A minibinder against a TPR repeat-containing protein from Desulfonauticaceae

The target sequence, possibly one domain of the protein: MKPKVSRRDFLTGFFKRFRSEESGFTGLSPILVKADRSLEQGDYRTAIENYEIVLKDEGKDVDILKKCGYAYFRLHEFEQAREYFDKVMDIRPKEQFCLLYKGLSFAYEGNLKQAVEEWKSYFNIQKPIIQRTLNAIIALYEAGEEQDYQEVVQNVEDAILEQRKASSS

The starting binder, 66 residues long: MTREEKKELILDALDFAQDMAQSNIRDPELIEELFRRFDEVHEKVGAGSDSLEIFLEQVIEYIESR

Folding the sequences together gives this model.
């Protein structure tokens, strides 16, 4: 089993008492803490509910918008995911996480043309495993080669996991 | 060439470019080899070169800005 740095970071958060943070009277941290914990645990519906509560008061927090879009993506609610990714990219054009996952959402729906259109804007030397995977898919698409969208999805998902592992070592 | 052979040629060129960028290598002979590798992909893979030429330009600009 491969170790995951992001899980270690989330596990560190479990040692803090949730009630302690709620007693602070600032109000913002407890709902966000619950949303983040739900996201880490894979309870994407609960994460969305709590993120959307925070977004009513803090409607343009980029980090929260990204997390909410990711949670919709994990539920395979791709249109809603893309709406959140677009809100992020209205604030930060070509935000790379959003380009990646918006393109992947189209690939899951079998729309390789739109996936390629999003991925063409992706440029990140610090994530070479993702970069090479996207570039190969785009180049083969431009060459007219047929690609099974289910294989494309699997290859990109694998690249994301391998890049995360490589970045944490 | 099969699709798999095209994919391998593309990946070889991409890996070379990304290694140069990550290693901050500015050796003119290695830059010439980089262009030769991308020219080979263009010749043998064909129309798939548009995005790769843009990527190559981005890599060169990245190296030169360092």
């Amino acid at each position: 089993m491969k170790p995951k740095v992001s899980r270690r970071d989330f596990l560190t958060g479990f040692f803090k008492r949730f009630r302690s943070e709620e007693s602070g009277f600032t109000g913002l941290s407890p709902i966000l803490v619950k949303a983040d914990r739900s996201l880490e645990q894979g309870d994407y519906r609960t994460a969305i509910e709590n993120y959307e509560i925070v977004l009513k008061d803090e409607g343009k927090d980029v980090d929260i918008l990204k997390k909410c879009g990711y949670a919709y993506f994990r539920l395979h609610e791709f249109e809603q995911a893309r709406e959140y990714f677009d809100k992020v990219m209205d604030i930060r054009p070509k935000e790379q996480f959003c380009l990646l996952y918006k393109g992947l959402s189209f690939a899951y729906e079998g729309n390789l043309k739109q996936a390629v259109e999003e991925w063409k804007s992706y440029f990140n030397i610090q994530k070479p495993i993702i970069q090479r995977t996207l570039n190969a898919i785009i180049a083969l698409y431009e060459a007219g080669e047929e690609q099974d969208y289910q294989e494309v999805v699997q290859n990109v998902e694998d690249a994301i996991l391998e890049q995360r592992k490589a970045s944490s070592s | 060439m099969t699709r798999e052979e095209k994919k391998e040629l593309i990946l070889d060129a991409l890996d070379f470019a990304q290694d140069m960028a990550q290693s901050n290598i500015r050796d003119p002979e290695l830059i010439e080899e980089l262009f030769r590798r991308f020219d080979e992909v263009h010749e043998k893979v064909g129309a798939g070169s548009d995005s790769l030429e843009i990527f190559l330009e981005q890599v060169i600009e990245y190296i030169e800005s360092r």

The site comprised a helical stretch of the target from Pro128 to Ala143, nearby Asn155, and flanking loops bearing Phe123, Ile125, Gln126 and Glu145 to Gln147. The binder met it with its first and third helices. Below, residues numbered above 100 are the target's, and all others are the binder's. Every structure and every effect on binding came from computation, not experiment. Each candidate was made from the working design, the best so far, and compared with it.

The first candidate was Ser51Tyr/Tyr62Ile, both in the third helix. Ser51 had hydrogen-bonded to the target's Glu142, while Tyr62 lay against Ile125 and bonded to Gln126. Predicted affinity fell. Tyr51 reached Lys120, Ile138 and Asn135, and Ile62 met Phe123 and Ile125, but the original hydrogen bonds were gone. The binder also shifted, breaking the salt bridges from Arg3 to Glu151 and Lys6 to Glu145. These losses apparently outweighed the new contacts.

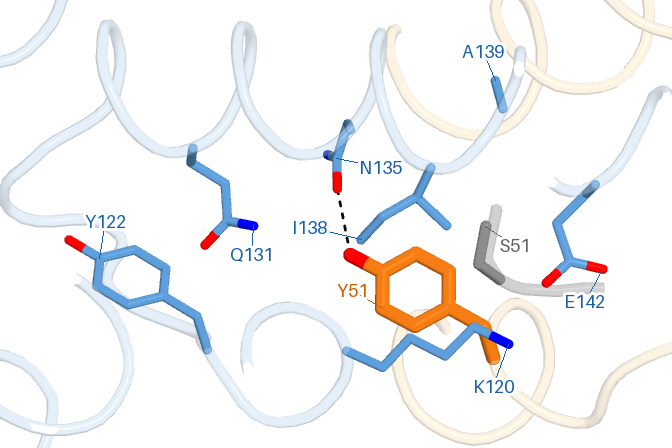
Ser51Tyr near Lys120, Asn135, Ile138 and Glu142, with the old side chain gray, the new one orange and target residues blue. The close-ups each come from a single predicted structure, whose polar contacts are dashed; some don't hold up in repeat predictions, and the text doesn't count them.

Ser49Gly/Ser51Trp replaced a serine that grazed Glu142 and the one bonded to it. Computed binding went down. Gly49 made no lasting contact, and Trp51 spread across Lys120, Asn135, Ile138 and Glu142 without hydrogen bonds. The binder moved and lost the same salt bridges, suggesting that a large ring at position 51 was hard to accommodate.

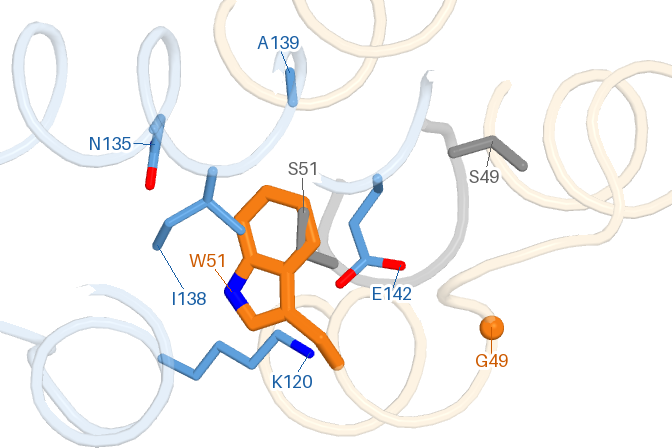
Ser51Trp and Ser49Gly with Lys120, Asn135, Ile138 and Glu142.

Phe55Lys/Tyr62Leu altered two aromatic residues of the third helix. Phe55 had rested on Phe123, Gln131 and Asn135, and Tyr62 on Ile125 and Gln126. The pair was expected to reduce affinity greatly. Lys55 kept only Phe123, Leu62 traded the Gln126 bond for contact with Phe123, and the binder slid. A flexible, charged chain probably replaced the broad ring poorly, though either edit could have contributed.

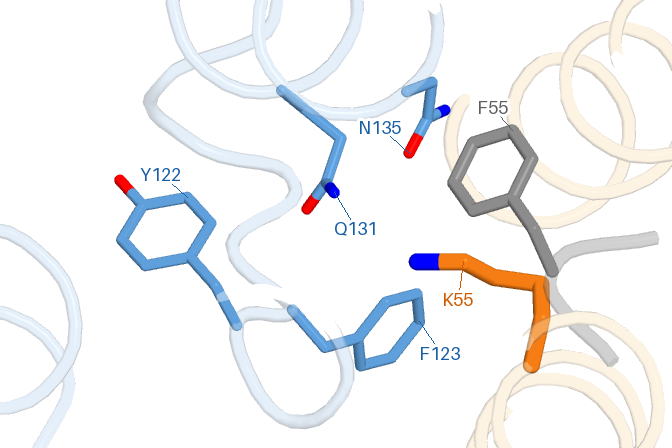
Phe55Lys with Phe123, Gln131 and Asn135.

Leu52Val shortened a third-helix side chain that sat against Ala139. Predicted affinity dropped sharply. Val52 merely brushed Glu142, and contacts weakened elsewhere, including that of Ile10 with Ala136. Because alanine projects so little from the target's helix, leucine's extra reach was probably needed to close the gap.

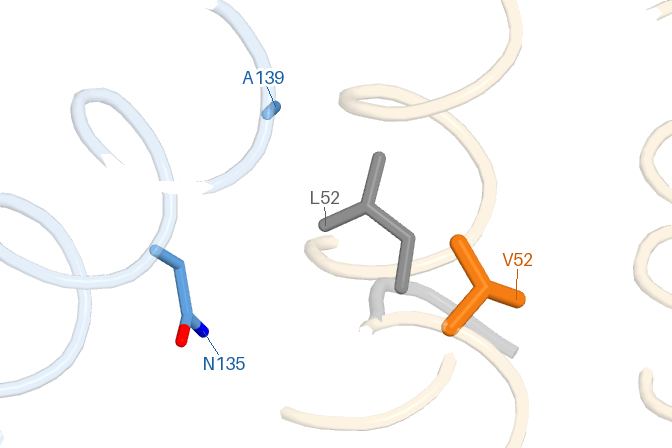
Leu52Val with Asn135 and Ala139.

In Arg3Tyr/Phe55Leu, the first-helix arginine had touched Glu145 and paired with Glu151, and the phenylalanine had covered Phe123, Gln131 and Asn135. By the model, this candidate was far less likely to bind. No reliable placement emerged, so there were no new contacts to read and neither edit could be singled out.

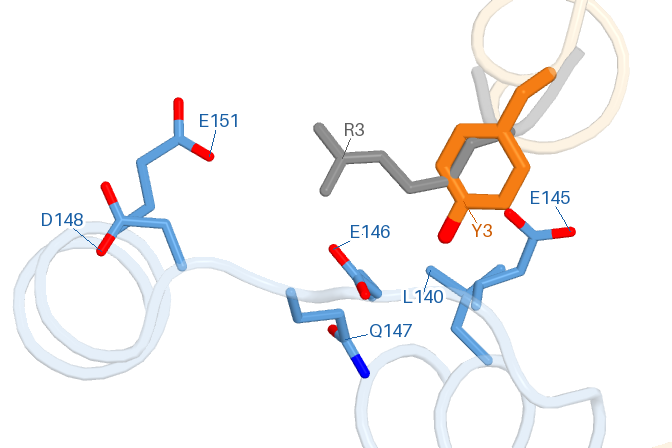
Arg3Tyr, overlaid on the earlier design's pose, near Leu140, Glu145 and Glu151.

Ala47Val/Phe55Gln combined a change at the same phenylalanine with one at a loop alanine that skimmed Glu142 and Ala143. Computed binding fell steeply, and the binder's position was uncertain. Exchanging a nonpolar ring for a polar amide beside Phe123 was a plausible cause.

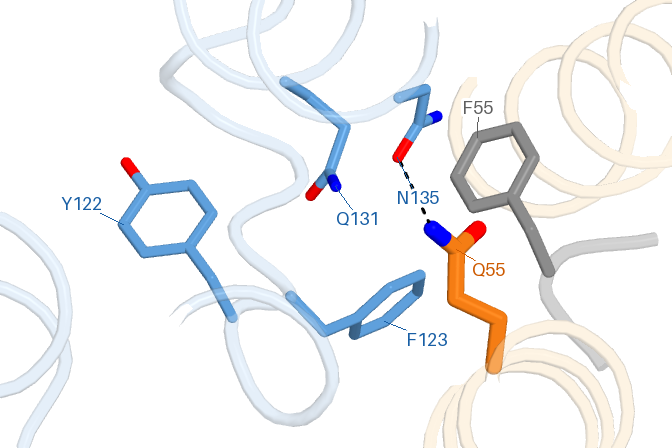
Phe55Gln with Phe123, Gln131 and Asn135.

Ala21Phe/Phe55Leu enlarged a first-helix residue touching Ile125 and shrank the one facing Phe123, Gln131 and Asn135. This was expected to hurt badly, and no convincing complex formed in the model. Every replacement of Phe55 had now accompanied a large predicted loss, which implicated the ring, although none had been made alone.

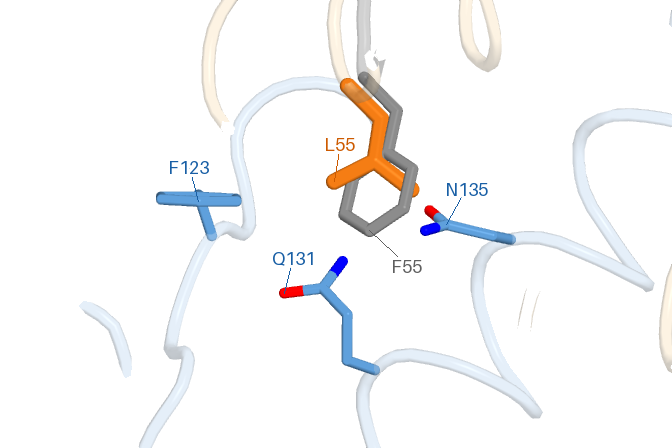
Phe55Leu with Phe123, Gln131 and Asn135.

Leu11Lys/Ser51Met changed a first-helix leucine lying on Arg132 and Ala136, along with the serine bonded to Glu142. The model rated binding much less likely and left the pose unresolved. Lysine would have brought a positive charge near Arg132 and methionine lacked the serine's hydroxyl, but their effects could not be separated.

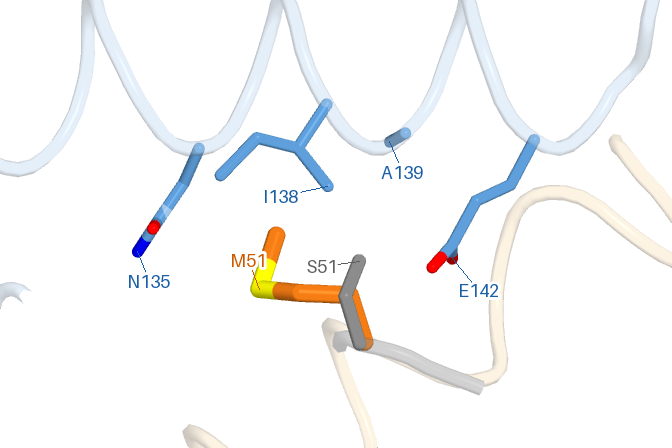
Ser51Met with Asn135, Ile138, Ala139 and Glu142.

Gln22Leu/Leu52Ala came next. Gln22, in the first helix, had bonded to the backbone of Ile125 and touched Pro128, while Leu52 had met Ala139. Predicted affinity fell a long way. Leu22 still touched Ile125 and Pro128 but could not form the hydrogen bond, and the binder shifted. Ala52, like valine before it, lost Ala139, again suggesting that reach mattered there.

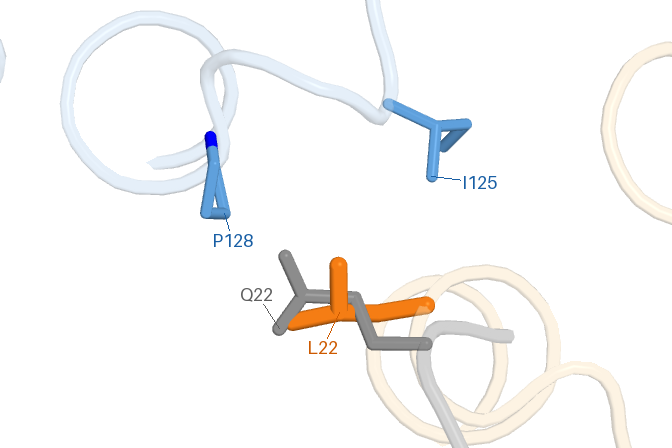
Gln22Leu with Ile125 and Pro128.

Asp39Glu/Ile60Leu made conservative changes in the second and third helices, at residues with no steady hold on the target. Computed binding went up, and this became the working design. Neither new residue engaged the target, so contacts did not explain the gain. Glutamate and leucine generally suit helices better than aspartate and isoleucine, which may have steadied the fold.

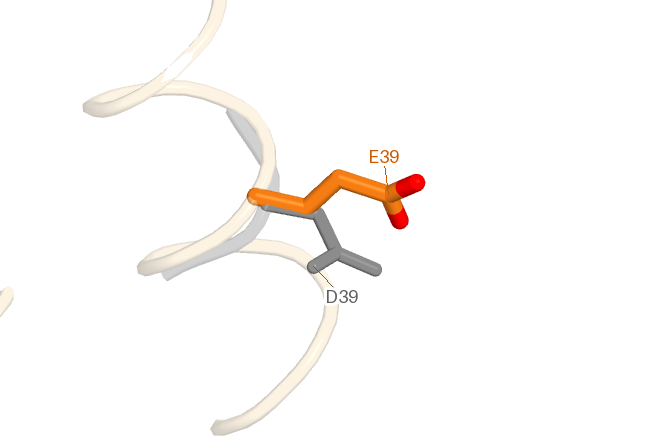
Asp39Glu, with no target residue close enough to be drawn.

Lys6Pro/Leu11Met edited the first helix, where Lys6 had paired with Glu145 and Leu11 had lain on Arg132 and Ala136. Affinity was predicted to fall severely, and the model could not place the binder with confidence. Proline lacks both lysine's charge and the backbone NH that a helix uses, though the methionine may have shared responsibility.

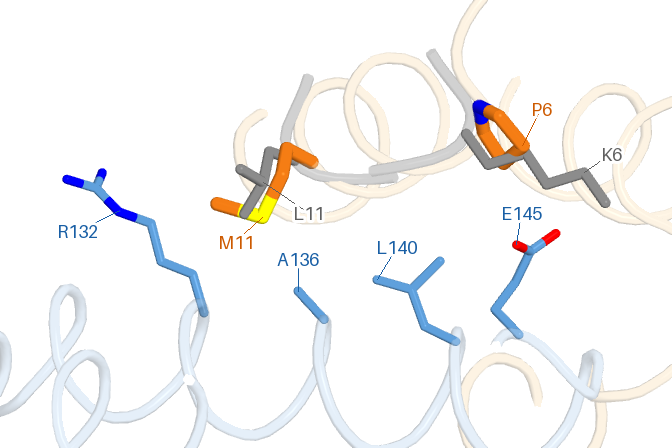
Leu11Met and Lys6Pro with Arg132, Ala136, Leu140 and Glu145.

Leu52Lys/Tyr62Phe replaced the leucine on Ala139 and the tyrosine at Ile125 and Gln126. The candidate was much less likely to bind, by the model, and had no dependable pose. It put a charge at a nonpolar contact and removed the hydroxyl that probably bonded to Gln126, and either could have been costly.

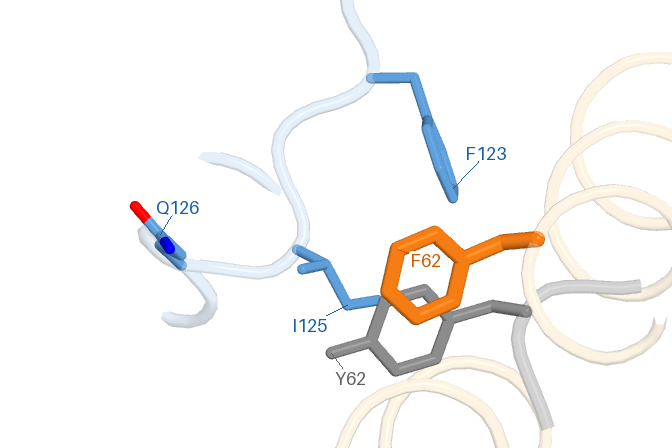
Tyr62Phe with Phe123, Ile125 and Gln126.

Gln58Ile changed a third-helix residue that leaned on Phe123. This single edit was expected to reduce affinity sharply. With no trustworthy placement, the cause stayed unclear. Isoleucine's branch near the backbone may have fitted worse than the slender glutamine, even beside an aromatic ring.

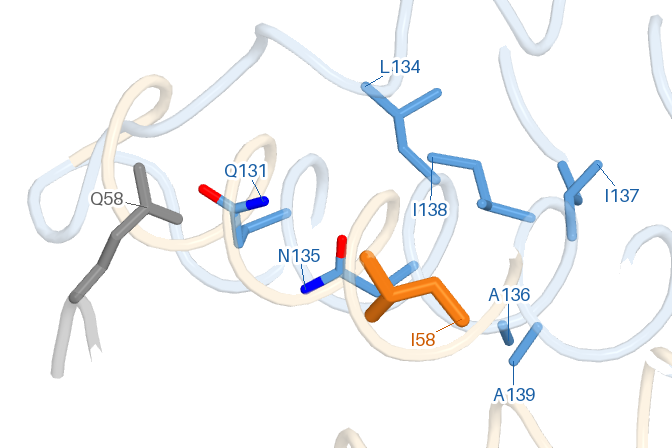
Gln58Ile, overlaid on the earlier design's pose, with Gln131, Asn135 and Ile138.

Gly48Lys/Ser51Gln altered a loop glycine lightly touching Ala139, Glu142 and Ala143, and the serine bonded to Glu142. Predicted affinity was essentially unchanged, and the edits were not kept. Lys48 made no persistent contact. Gln51 bonded to Asn135, touched Ile138 and retained the backbone hydrogen bond to Glu142 that tyrosine and tryptophan had lost, which may explain why it was tolerated.

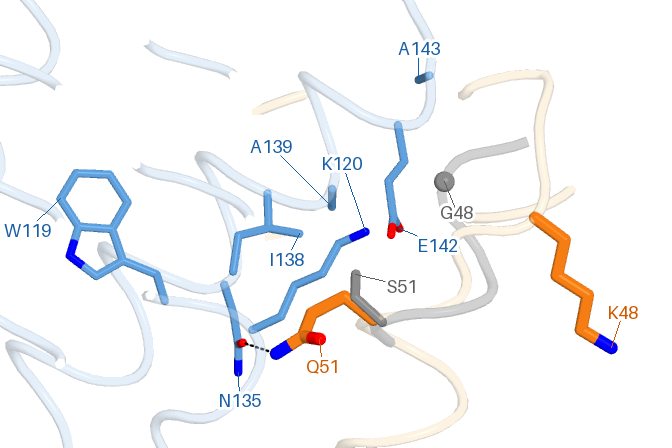
Ser51Gln and Gly48Lys with Asn135, Ile138, Ala139 and Glu142.

Arg3Ile/Val45Ile followed. In the working design, Arg3 touched Glu145, bonded to the backbone of Glu146 and paired with Glu151, while Val45, in the second helix, grazed Ala143. Predicted affinity rose, and both edits were carried forward. Ile3 gave up the polar bonds but nestled against Leu140 and Glu145, whereas Ile45 still only grazed Ala143. Covering Leu140 may have been worth more than an exposed salt bridge, although the edits were not tried separately.

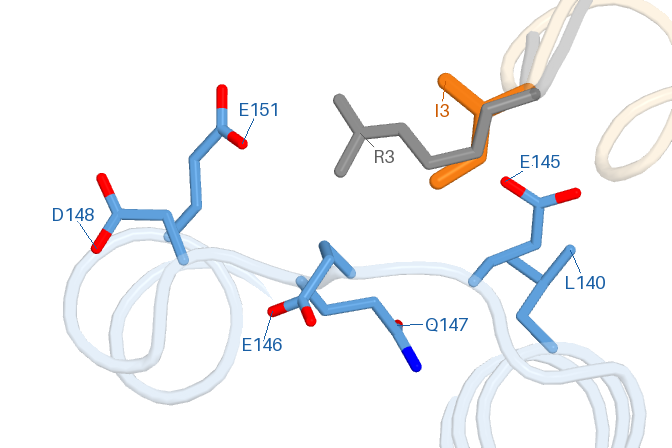
Arg3Ile with Leu140, Glu145, Glu146 and Glu151.

Gln18Leu replaced a first-helix residue that lay against Pro128 and Gln131 and bonded to the proline's backbone. The edit was expected to enhance affinity and joined the working design. Leu18 touched Pro128, Gln131 and Arg132, while Leu14 gained contact with Ala136 and Asp15 with the side of Arg132. The proline ring and the carbon stems of glutamine and arginine offer nonpolar surface, and fitting it apparently repaid the lost hydrogen bond.

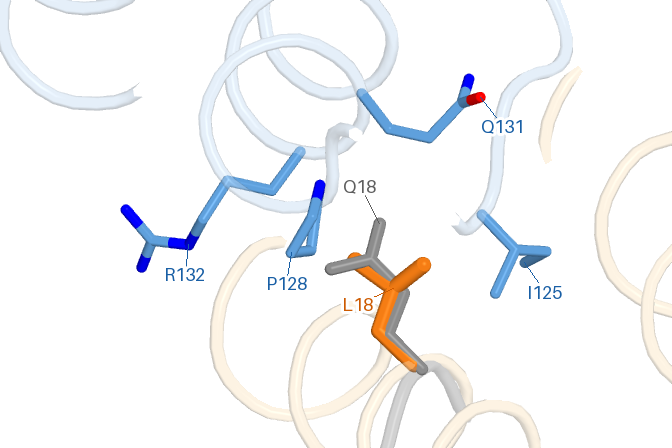
Gln18Leu with Pro128, Gln131 and Arg132.

Asp50Ser changed a third-helix residue that had only slight contact with Glu142. Computed binding held about level, and the edit was left out. Ser50 bonded to Glu142 through both backbone and side chain, but exposed hydrogen bonds compete with water and may have added little.

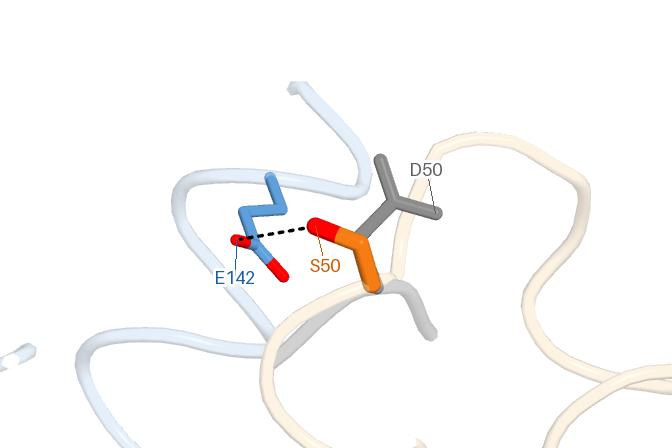
Asp50Ser with Glu142.

The best design carried Arg3Ile/Gln18Leu/Asp39Glu/Val45Ile/Ile60Leu. It had a confidently modelled interface and was far more likely to bind than the start, by the model.

Its sequence: MTIEEKKELILDALDFALDMAQSNIRDPELIEELFRRFEEVHEKIGAGSDSLEIFLEQVLEYIESR

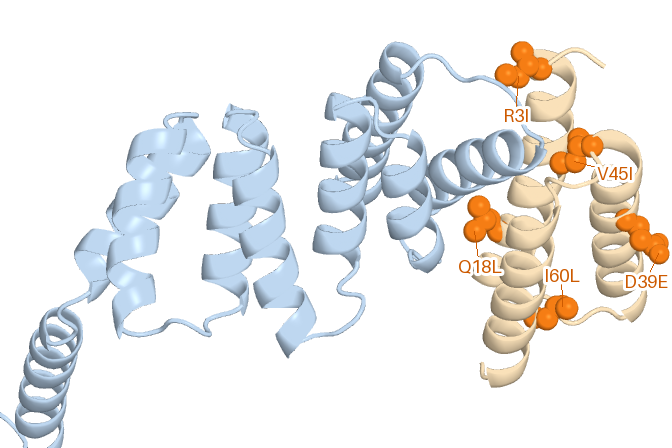
The whole final complex, with the target pale blue, the binder pale orange and side chains that differ from the start as orange spheres.

Against this target, the predictions favored a nonpolar strip along the binder's first helix. Ile3, Ile10, Leu11, Leu14 and Leu18 covered the target's surface from Leu140 to Pro128, with direct evidence strongest for leucine at 18. Around that strip, the design retained salt bridges from Lys6 to Glu145 and Asp15 to Arg132, and Gln22's bond to the Ile125 backbone.

On the third helix, the predictions favored leucine's reach at 52 for Ala139 and glutamine over isoleucine at 58 beside Phe123. Paired edits suggested keeping phenylalanine at 55, tyrosine at 62 for Ile125 and Gln126, and a polar serine or glutamine at 51 near Glu142. The changes to avoid, by the model, were shortening residue 52 and putting isoleucine at 58 and, less certainly, large rings at 51, proline at 6, and lysine at the nonpolar positions 11, 52 and 55.